# Substitutions in an antibody Fv against an EthD family reductase

## The starting interface

The starting design is an antibody Fv that sits across a helix and the adjoining loop of an EthD family reductase from Actinomycetes. All structures and changes in binding described here are computed predictions, not measurements.

Target: MSKHVLLVFTDPQPGREEEFNAWYDEVHLPDVLGVPGYTAAQRFVARTGLHDEVPEHRYVAVYEIDEEDLPTALSNLREGLARAELSGAMAPALVTYGYTAVADRMTAAEARSVRERNR

Starting design: VH: EVQLVQSGAEVKKPGASVKVSCKASGYLFTFFSIHWVRQAPGQGLEWIGGIFPGRGTTYYRRKFQGRVTMTADTSTSTVYMELSSLRSEDTAVYYCARNKFWLFGDGGAPGYWGQGTLVTVSS VL: DVQVTQSPSSLSASVGDRVTITCRSSQSLLMEFGFTSLSWYLHKPGKAPQLLIYDASKLESGVPDRFSGSGSGTDFTLTISSLQPEDFATYYCLQSLERPLTFGQGTKVEIK

In silico complex, binder last:
């Protein structure tokens, strides 16, 4: 169970979205997942928000981190990507957030049990 | 291979301006900040300022504010530092230097350096 | 502004000597996310500065392992375990926690 997540918000350069996605999926995600502590990742494309708000970035990558110490995971990433293959199809001004889990992951089956006990 | 190649030596009179270039190659130019550092004869290293080409954002040490301008040309992967109202104490070797890391790069250490450009200010 | 102060300003040493240079910061150099924003450089006349140590203690690629860095918070040390002829130079610490980036005043290591 991951103890942290890293959210990386990015945009393609105008007119280069297909190139950006190909590089991200085929090169960048695998490179990040080779870094110590990074155990899984999934990318998402922006959709209209719950209140018809448009997200500021077109894409987010969600990385799961299994590391006791978020600073260690971030140091490993900075080192591991220092010489990584970057793409000019990605806009350079990306935004990154780290979050630490406050509780264990809850499944739908687990939640059903909880609701039944609260009756 | 990361390379930073600077323009040649300059001789200037007091009150003039100088514009030093730093051409980058071997990496994605817009992803890394470039710093400018100088060393006057008999003095230590002094940070002047820097630029992030990805946004065109500049930051200058206060003592140079108003006299220095840093720009980036992404089409040629070149940064420029222009220092105006030159004085004899501006005689120095001027270096450009790229951050070692692109990720989490605010405040990062310069890792790759240009060869230096001697600017001499004399009457 | 963050200030860094090196000691000594100069020293004389022979090939084979152990050399220790210190750098003291006016405030902790621990960044958000745990990086320590202190680096060490070697500088010779007519040459560009050379990064030796980053993050206080990490050795730059291609730098001989006779160089080491230690310390945390505000007190940092560069050590050369056995001085070589090519190590006679001026050494600088640099803080990169906050702008303006500030170098120490330098330590000139001279042949005895």
């Amino acid at each position: 169970m991951s103890k942290h997540v890293l959210l990386v918000f990015t945009d393609p350069q105008p007119g280069r979205e297909e190139e950006f996605n190909a590089w991200y999926d085929e090169v960048h995600l695998p490179d990040v997942l080779g870094v110590p502590g990074y155990t899984a990742a999934q990318r998402f494309v922006a959709r209209t928000g719950l209140h018809d708000e448009v997200p500021e970035h077109r894409y987010v990558a969600v990385y799961e981190i299994d590391e006791e110490d978020l600073p260690t995971a971030l140091s490993n990433l900075r080192e591991g990507l220092a010489r990584a293959e970057l793409s000019g199809a990605m806009a350079p001004a990306l935004v990154t957030y780290g979050y630490t889990a406050v509780a264990d992951r809850m499944t739908a089956a687990e939640a059903r049990s909880v609701r039944e006990r609260n009756r | 291979e990361v390379q930073l190649v600077q323009s040649g030596a300059e001789v200037k009179k007091p009150g003039a301006s100088v514009k030093v270039s730093c051409k980058a190659s071997g990496y994605l130019f817009t992803f890394f900040s470039i710093h400018w550092v100088r060393q006057a004869p008999g003095q230590g290293l002094e940070w002047i300022g820097g630029i992030f080409p990805g946004r065109g954002t500049t930051y200058y040490r206060r003592k140079f504010q108003g006299r220095v301008t840093m720009t980036a040309d992404t089409s040629t992967s070149t940064v420029y530092m222009e220092l105006s109202s030159l004085r004899s104490e501006d005689t120095a070797v001027y270096y450009c230097a790229r951050n070692k890391f692109w990720l989490f790069g605010d405040g990062g250490a310069p890792g790759y350096w240009g060869q230096g450009t001697l600017v001499t200010v004399s009457s | 502004d963050v200030q860094v102060t090196q000691s000594p300003s100069s020293l004389s040493a022979s090939v084979g000597d152990r050399v220790t240079i210190t750098c003291r910061s006016s405030q902790s150099l621990l960044m958000e996310f745990g990086f320590t924003s202190l680096s060490w450089y070697l500088h010779k006349p007519g040459k560009a500065p050379q990064l030796l140590i980053y993050d206080a203690s990490k050795l730059e690629s291609g730098v001989p392992d006779r160089f080491s860095g230690s310390g945390s918070g505000t007190d940092f040390t560069l050590t050369i375990s056995s001085l070589q002829p090519e190590d006679f130079a001026t050494y600088y610490c640099l803080q990169s926690l906050e702008r303006p980036l500030t170098f120490g005043q330098g330590t000139k290591v001279e042949i005895k």

Binder residues carry H: or L: for the heavy or light chain and are numbered sequentially along each. Target residues have no prefix.

CDR-H3 occupies the centre, laying H:F101, H:L103 and H:F104 along the helix from L74 to A82, with H:W102 among H28, L81, L86 and L94. CDR-H1 and CDR-H2 meet the loop from L86 to A93. The light chain covers L74 and offers polar partners to S75, R78 and E79.

## The aromatic centre and its surroundings

The first mutant combines H:G54->H with H:Y112->T, replacing residues that only graze P92 and R83, respectively. It is inferior to the start by the score. The histidine rests against P92 and the threonine makes no lasting contact, while H:R55 leaves A93, H:F101 leaves E79, and H:W102 loses its hydrogen bond to the L81 backbone. A shift in seating may be responsible, though neither substitution is isolated.

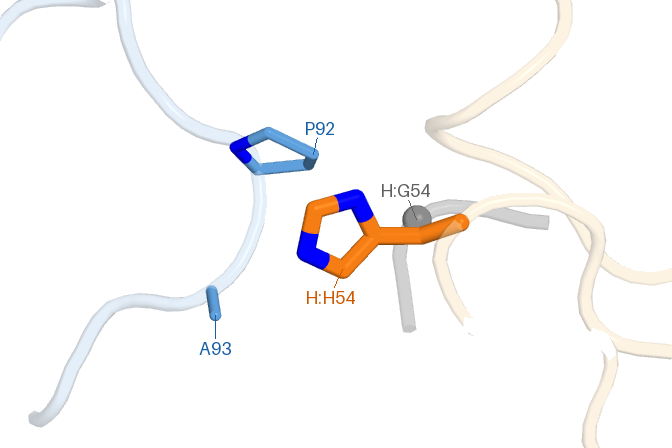
H:G54->H beside P92 and A93, with the old residue in gray, the new in orange and the target's residues in blue. These views use one predicted model apiece and draw its polar contacts as dashes; the text counts only contacts that most of the models share.

H:W102->F replaces the tryptophan that touches H28, L81, L86 and L94, and L:F33->R replaces a ring lying on L74. By the score, the pair is far inferior. The smaller H:F102 keeps only L81 and L86 and cannot donate the backbone hydrogen bond. The arginine merely brushes P71 and L74, and H:F104 also loses L74. Nonpolar packing probably suffers at both sites.

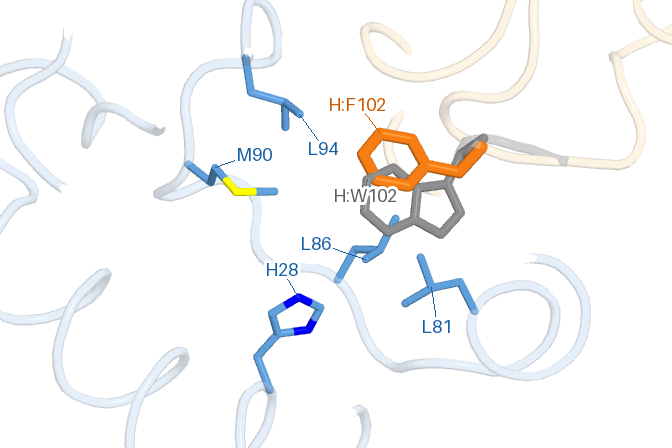
H:W102->F among H28, L81, L86, M90 and L94.

The next mutant carries H:F104->E, H:Y112->T and L:D55->W. The phenylalanine lies against L74, L77, R78 and T96, the tyrosine grazes R83, and the aspartate forms a salt bridge with R78. This combination is far inferior by the score, and it cannot be placed reliably on the target. A charge among leucines and the removal of the salt bridge are both plausible causes.

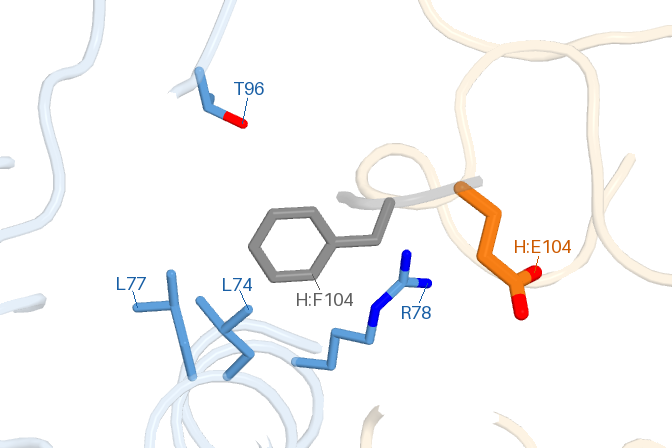
H:F104->E with L74, L77, R78 and T96.

H:F101->Y adds a hydroxyl to the ring contacting R78, E79 and A82, while L:F33->L alters a partner of L74. The result is inferior by the score. The leucine retains L74. The tyrosine keeps R78 and hydrogen bonds to E79 but gives up A82, and H:W102 loses both its packing and its hydrogen bond at L81. The new polar contact apparently does not repay the disturbance next door.

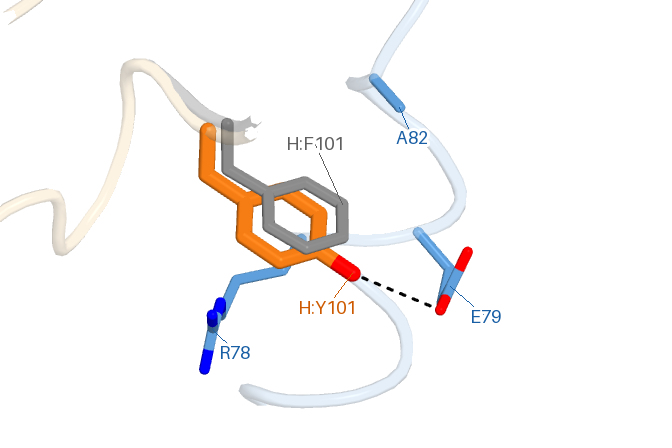
H:F101->Y against R78, E79 and A82.

## The rim and the helix face

H:T57->K changes a CDR-H2 residue with no persistent target contact. The score is essentially level, so the start remains the running best. The lysine also finds no partner, which probably explains the indifference, although L:K58 now lies near the similarly charged R78.

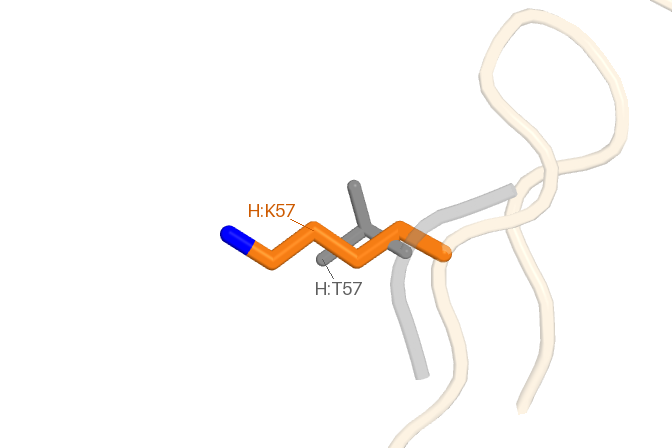
H:T57->K, with no target residue near enough to draw.

H:L103->K, L:F35->Q and L:K58->N all face the helix. The leucine touches L77, the phenylalanine covers L74, S75 and R78, and the lysine hydrogen bonds to S75 and pairs with E79. The mutant proves far inferior by the score, and its placement is uncertain. Two nonpolar contacts become polar as a salt bridge is removed, and any of these changes could contribute.

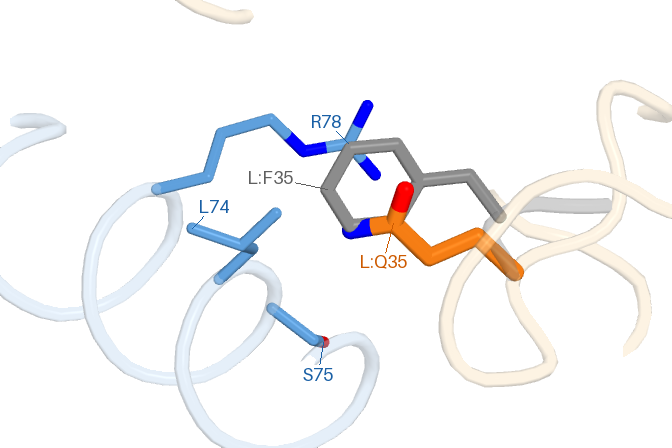
L:F35->Q near L74, S75 and R78, with the mutant laid onto the earlier design's pose.

H:T30->L, H:P110->L and L:F33->M replace, respectively, a contact with P92, a residue with no lasting contact, and a contact with L74. Superior by the score, this mutant becomes the running best, and all three substitutions are carried forward. H:L30 still meets P92, L:M33 still meets L74, H:L110 stays clear, and H:R55 loses A93. A better nonpolar fit or an altered CDR-H3 shape may help, but the contacts do not settle the cause.

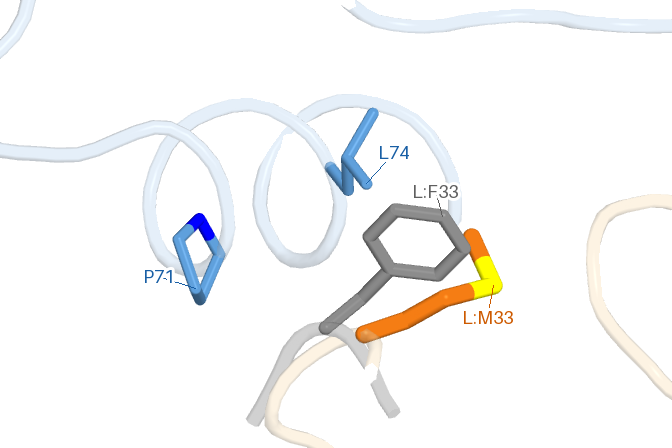
L:F33->M beside P71 and L74.

## The tryptophan pocket, R78 and the target loop

H:W102->M changes only the tryptophan, which in the running best touches H28, L81, L86, M90 and L94 and hydrogen bonds to the L81 backbone. It is far inferior by the score. Methionine holds only L86, while H:F101, H:L103 and H:F104 lose E79, L77 and L74, respectively. Hydrophobicity alone seems insufficient: the broad indole probably both fills the pocket and steadies its neighbours.

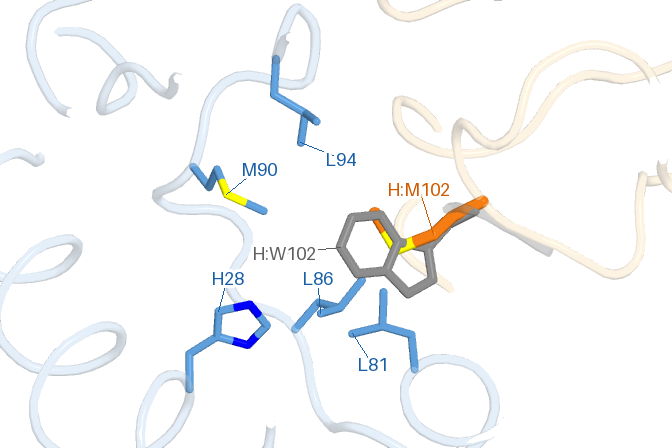
H:W102->M among H28, L81, L86, M90 and L94.

L:D55->S removes a carboxylate that pairs with R78 but also lies near the negative E79. By the score this single substitution is far inferior, and no dependable binding arrangement emerges. The attraction to R78 likely matters much more than any repulsion from E79.

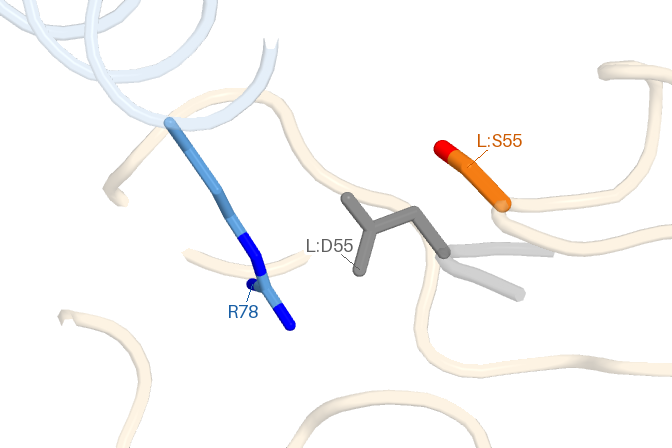
L:D55->S next to R78.

H:F101->I and L:F35->T exchange two rings for beta-branched side chains. The former ring lies on R78, E79 and A82, the latter on L74, S75 and R78. The mutant is far inferior by the score and has no trustworthy pose. Broad, flat side chains may be needed around R78, although the two effects cannot be separated.

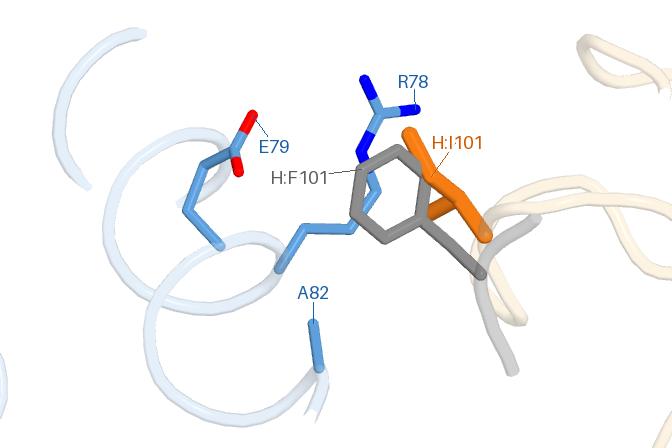
H:F101->I near R78, E79 and A82, with the mutant laid onto the earlier design's pose.

H:F31->Y extends a ring that rests on M90 and P92. The outcome is inferior by the score. Tyrosine keeps both contacts, adds L86 and hydrogen bonds to the backbones of S87 and M90, while H:L28 gains G88. However, H:F101 loses E79 and H:W102 loses its bond to L81. Accommodating the hydroxyl may pull the centre out of position.

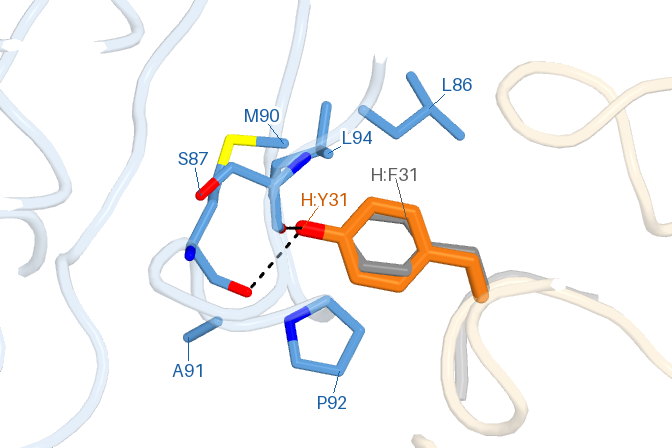
H:F31->Y with L86, S87, M90, A91, P92 and L94.

## CDR-H3 and the neighbouring loops

H:G107->D and L:S37->Y enlarge two residues that lack persistent target contacts. Together they are superior by the score, and both enter the running best. Neither new side chain engages the target, though L:M33 gains L70 and H:L30 loses P92. The benefit may be indirect, perhaps through loop shape or packing between the chains.

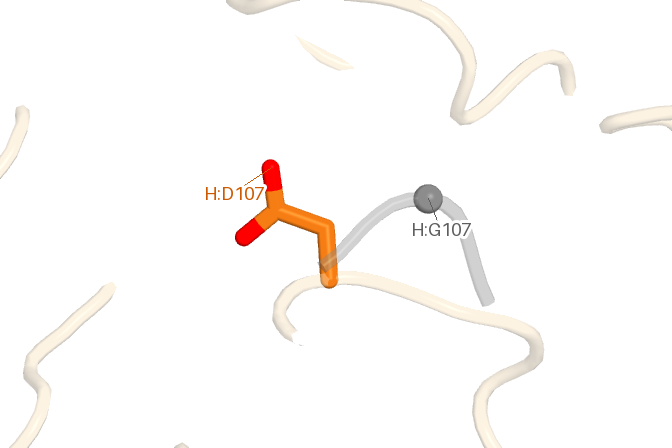
H:G107->D, with the earlier binder laid onto the new pose and no target residue near enough to draw.

H:L28->G, H:W102->D and L:Y54->H alter a leucine on L86 and S87, the pocket tryptophan, and a framework tyrosine that touches and hydrogen bonds to E79. Against the running best, the mutant is far inferior by the score and cannot be positioned with confidence. Aspartate seems ill suited to the largely nonpolar pocket, but the other substitutions may share the cost.

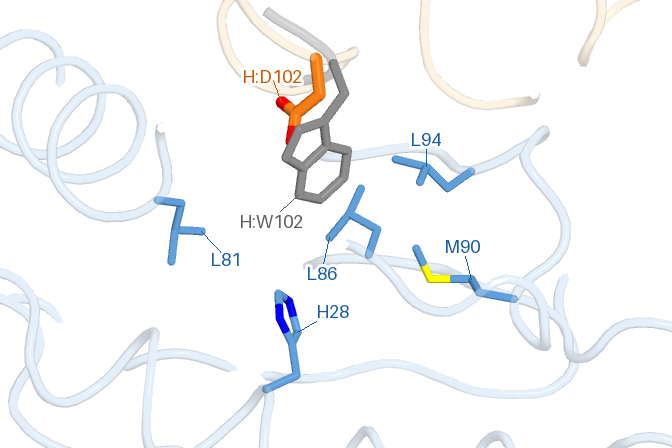
H:W102->D among H28, L81, L86, M90 and L94.

H:A109->L enlarges a CDR-H3 residue with no lasting target contact. This mutant is superior by the score and takes over as the running best. The leucine itself only brushes R78. Elsewhere H:L30 regains P92, H:F31 adds A91 and H:R55 hydrogen bonds to the P92 backbone, while L:K58 loses its salt bridge to E79. The added bulk may settle the heavy chain against the target loop.

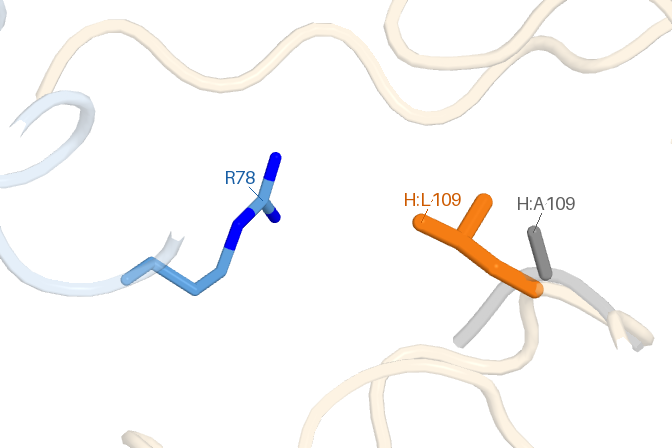
H:A109->L beside R78.

L:G34->E places a charge where glycine grazes P71. The two designs are comparable by the score, and the running best is retained. Glutamate touches P71 just as lightly, suggesting a peripheral position with room to spare.

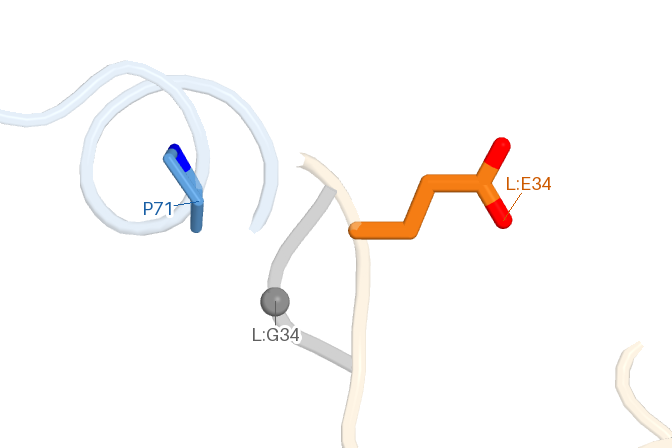
L:G34->E beside P71.

## The interface as a whole

The overall best design carries H:T30->L, H:G107->D, H:A109->L, H:P110->L, L:F33->M and L:S37->Y. It is far superior to the start by the score, and its interface is predicted with confidence.

Final design: VH: EVQLVQSGAEVKKPGASVKVSCKASGYLFLFFSIHWVRQAPGQGLEWIGGIFPGRGTTYYRRKFQGRVTMTADTSTSTVYMELSSLRSEDTAVYYCARNKFWLFGDDGLLGYWGQGTLVTVSS VL: DVQVTQSPSSLSASVGDRVTITCRSSQSLLMEMGFTYLSWYLHKPGKAPQLLIYDASKLESGVPDRFSGSGSGTDFTLTISSLQPEDFATYYCLQSLERPLTFGQGTKVEIK

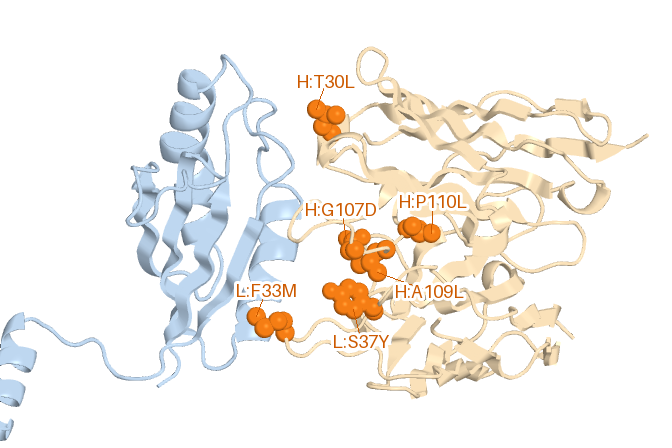
The final complex, with the target in pale blue, the binder in pale orange and side chains that differ from the start as orange spheres.

The predictions favor tryptophan at H:102, filling the pocket and bonding to the L81 backbone, and aspartate at L:55, opposite R78. Single substitutions support both. They also favor phenylalanines at H:101, H:104 and L:35 and leucine at H:103 along the helix, with L:Y54 and L:K58 as polar partners, although this evidence comes from combined substitutions. On the target loop, phenylalanine is preferred to tyrosine at H:31.

The changes to avoid are shrinking the central aromatics, placing charge on the nonpolar patches, and adding hydrogen bonds at the expense of the one made by H:W102. Gains in predicted binding come from keeping the centre intact and adjusting its surroundings, most clearly with leucine at H:109.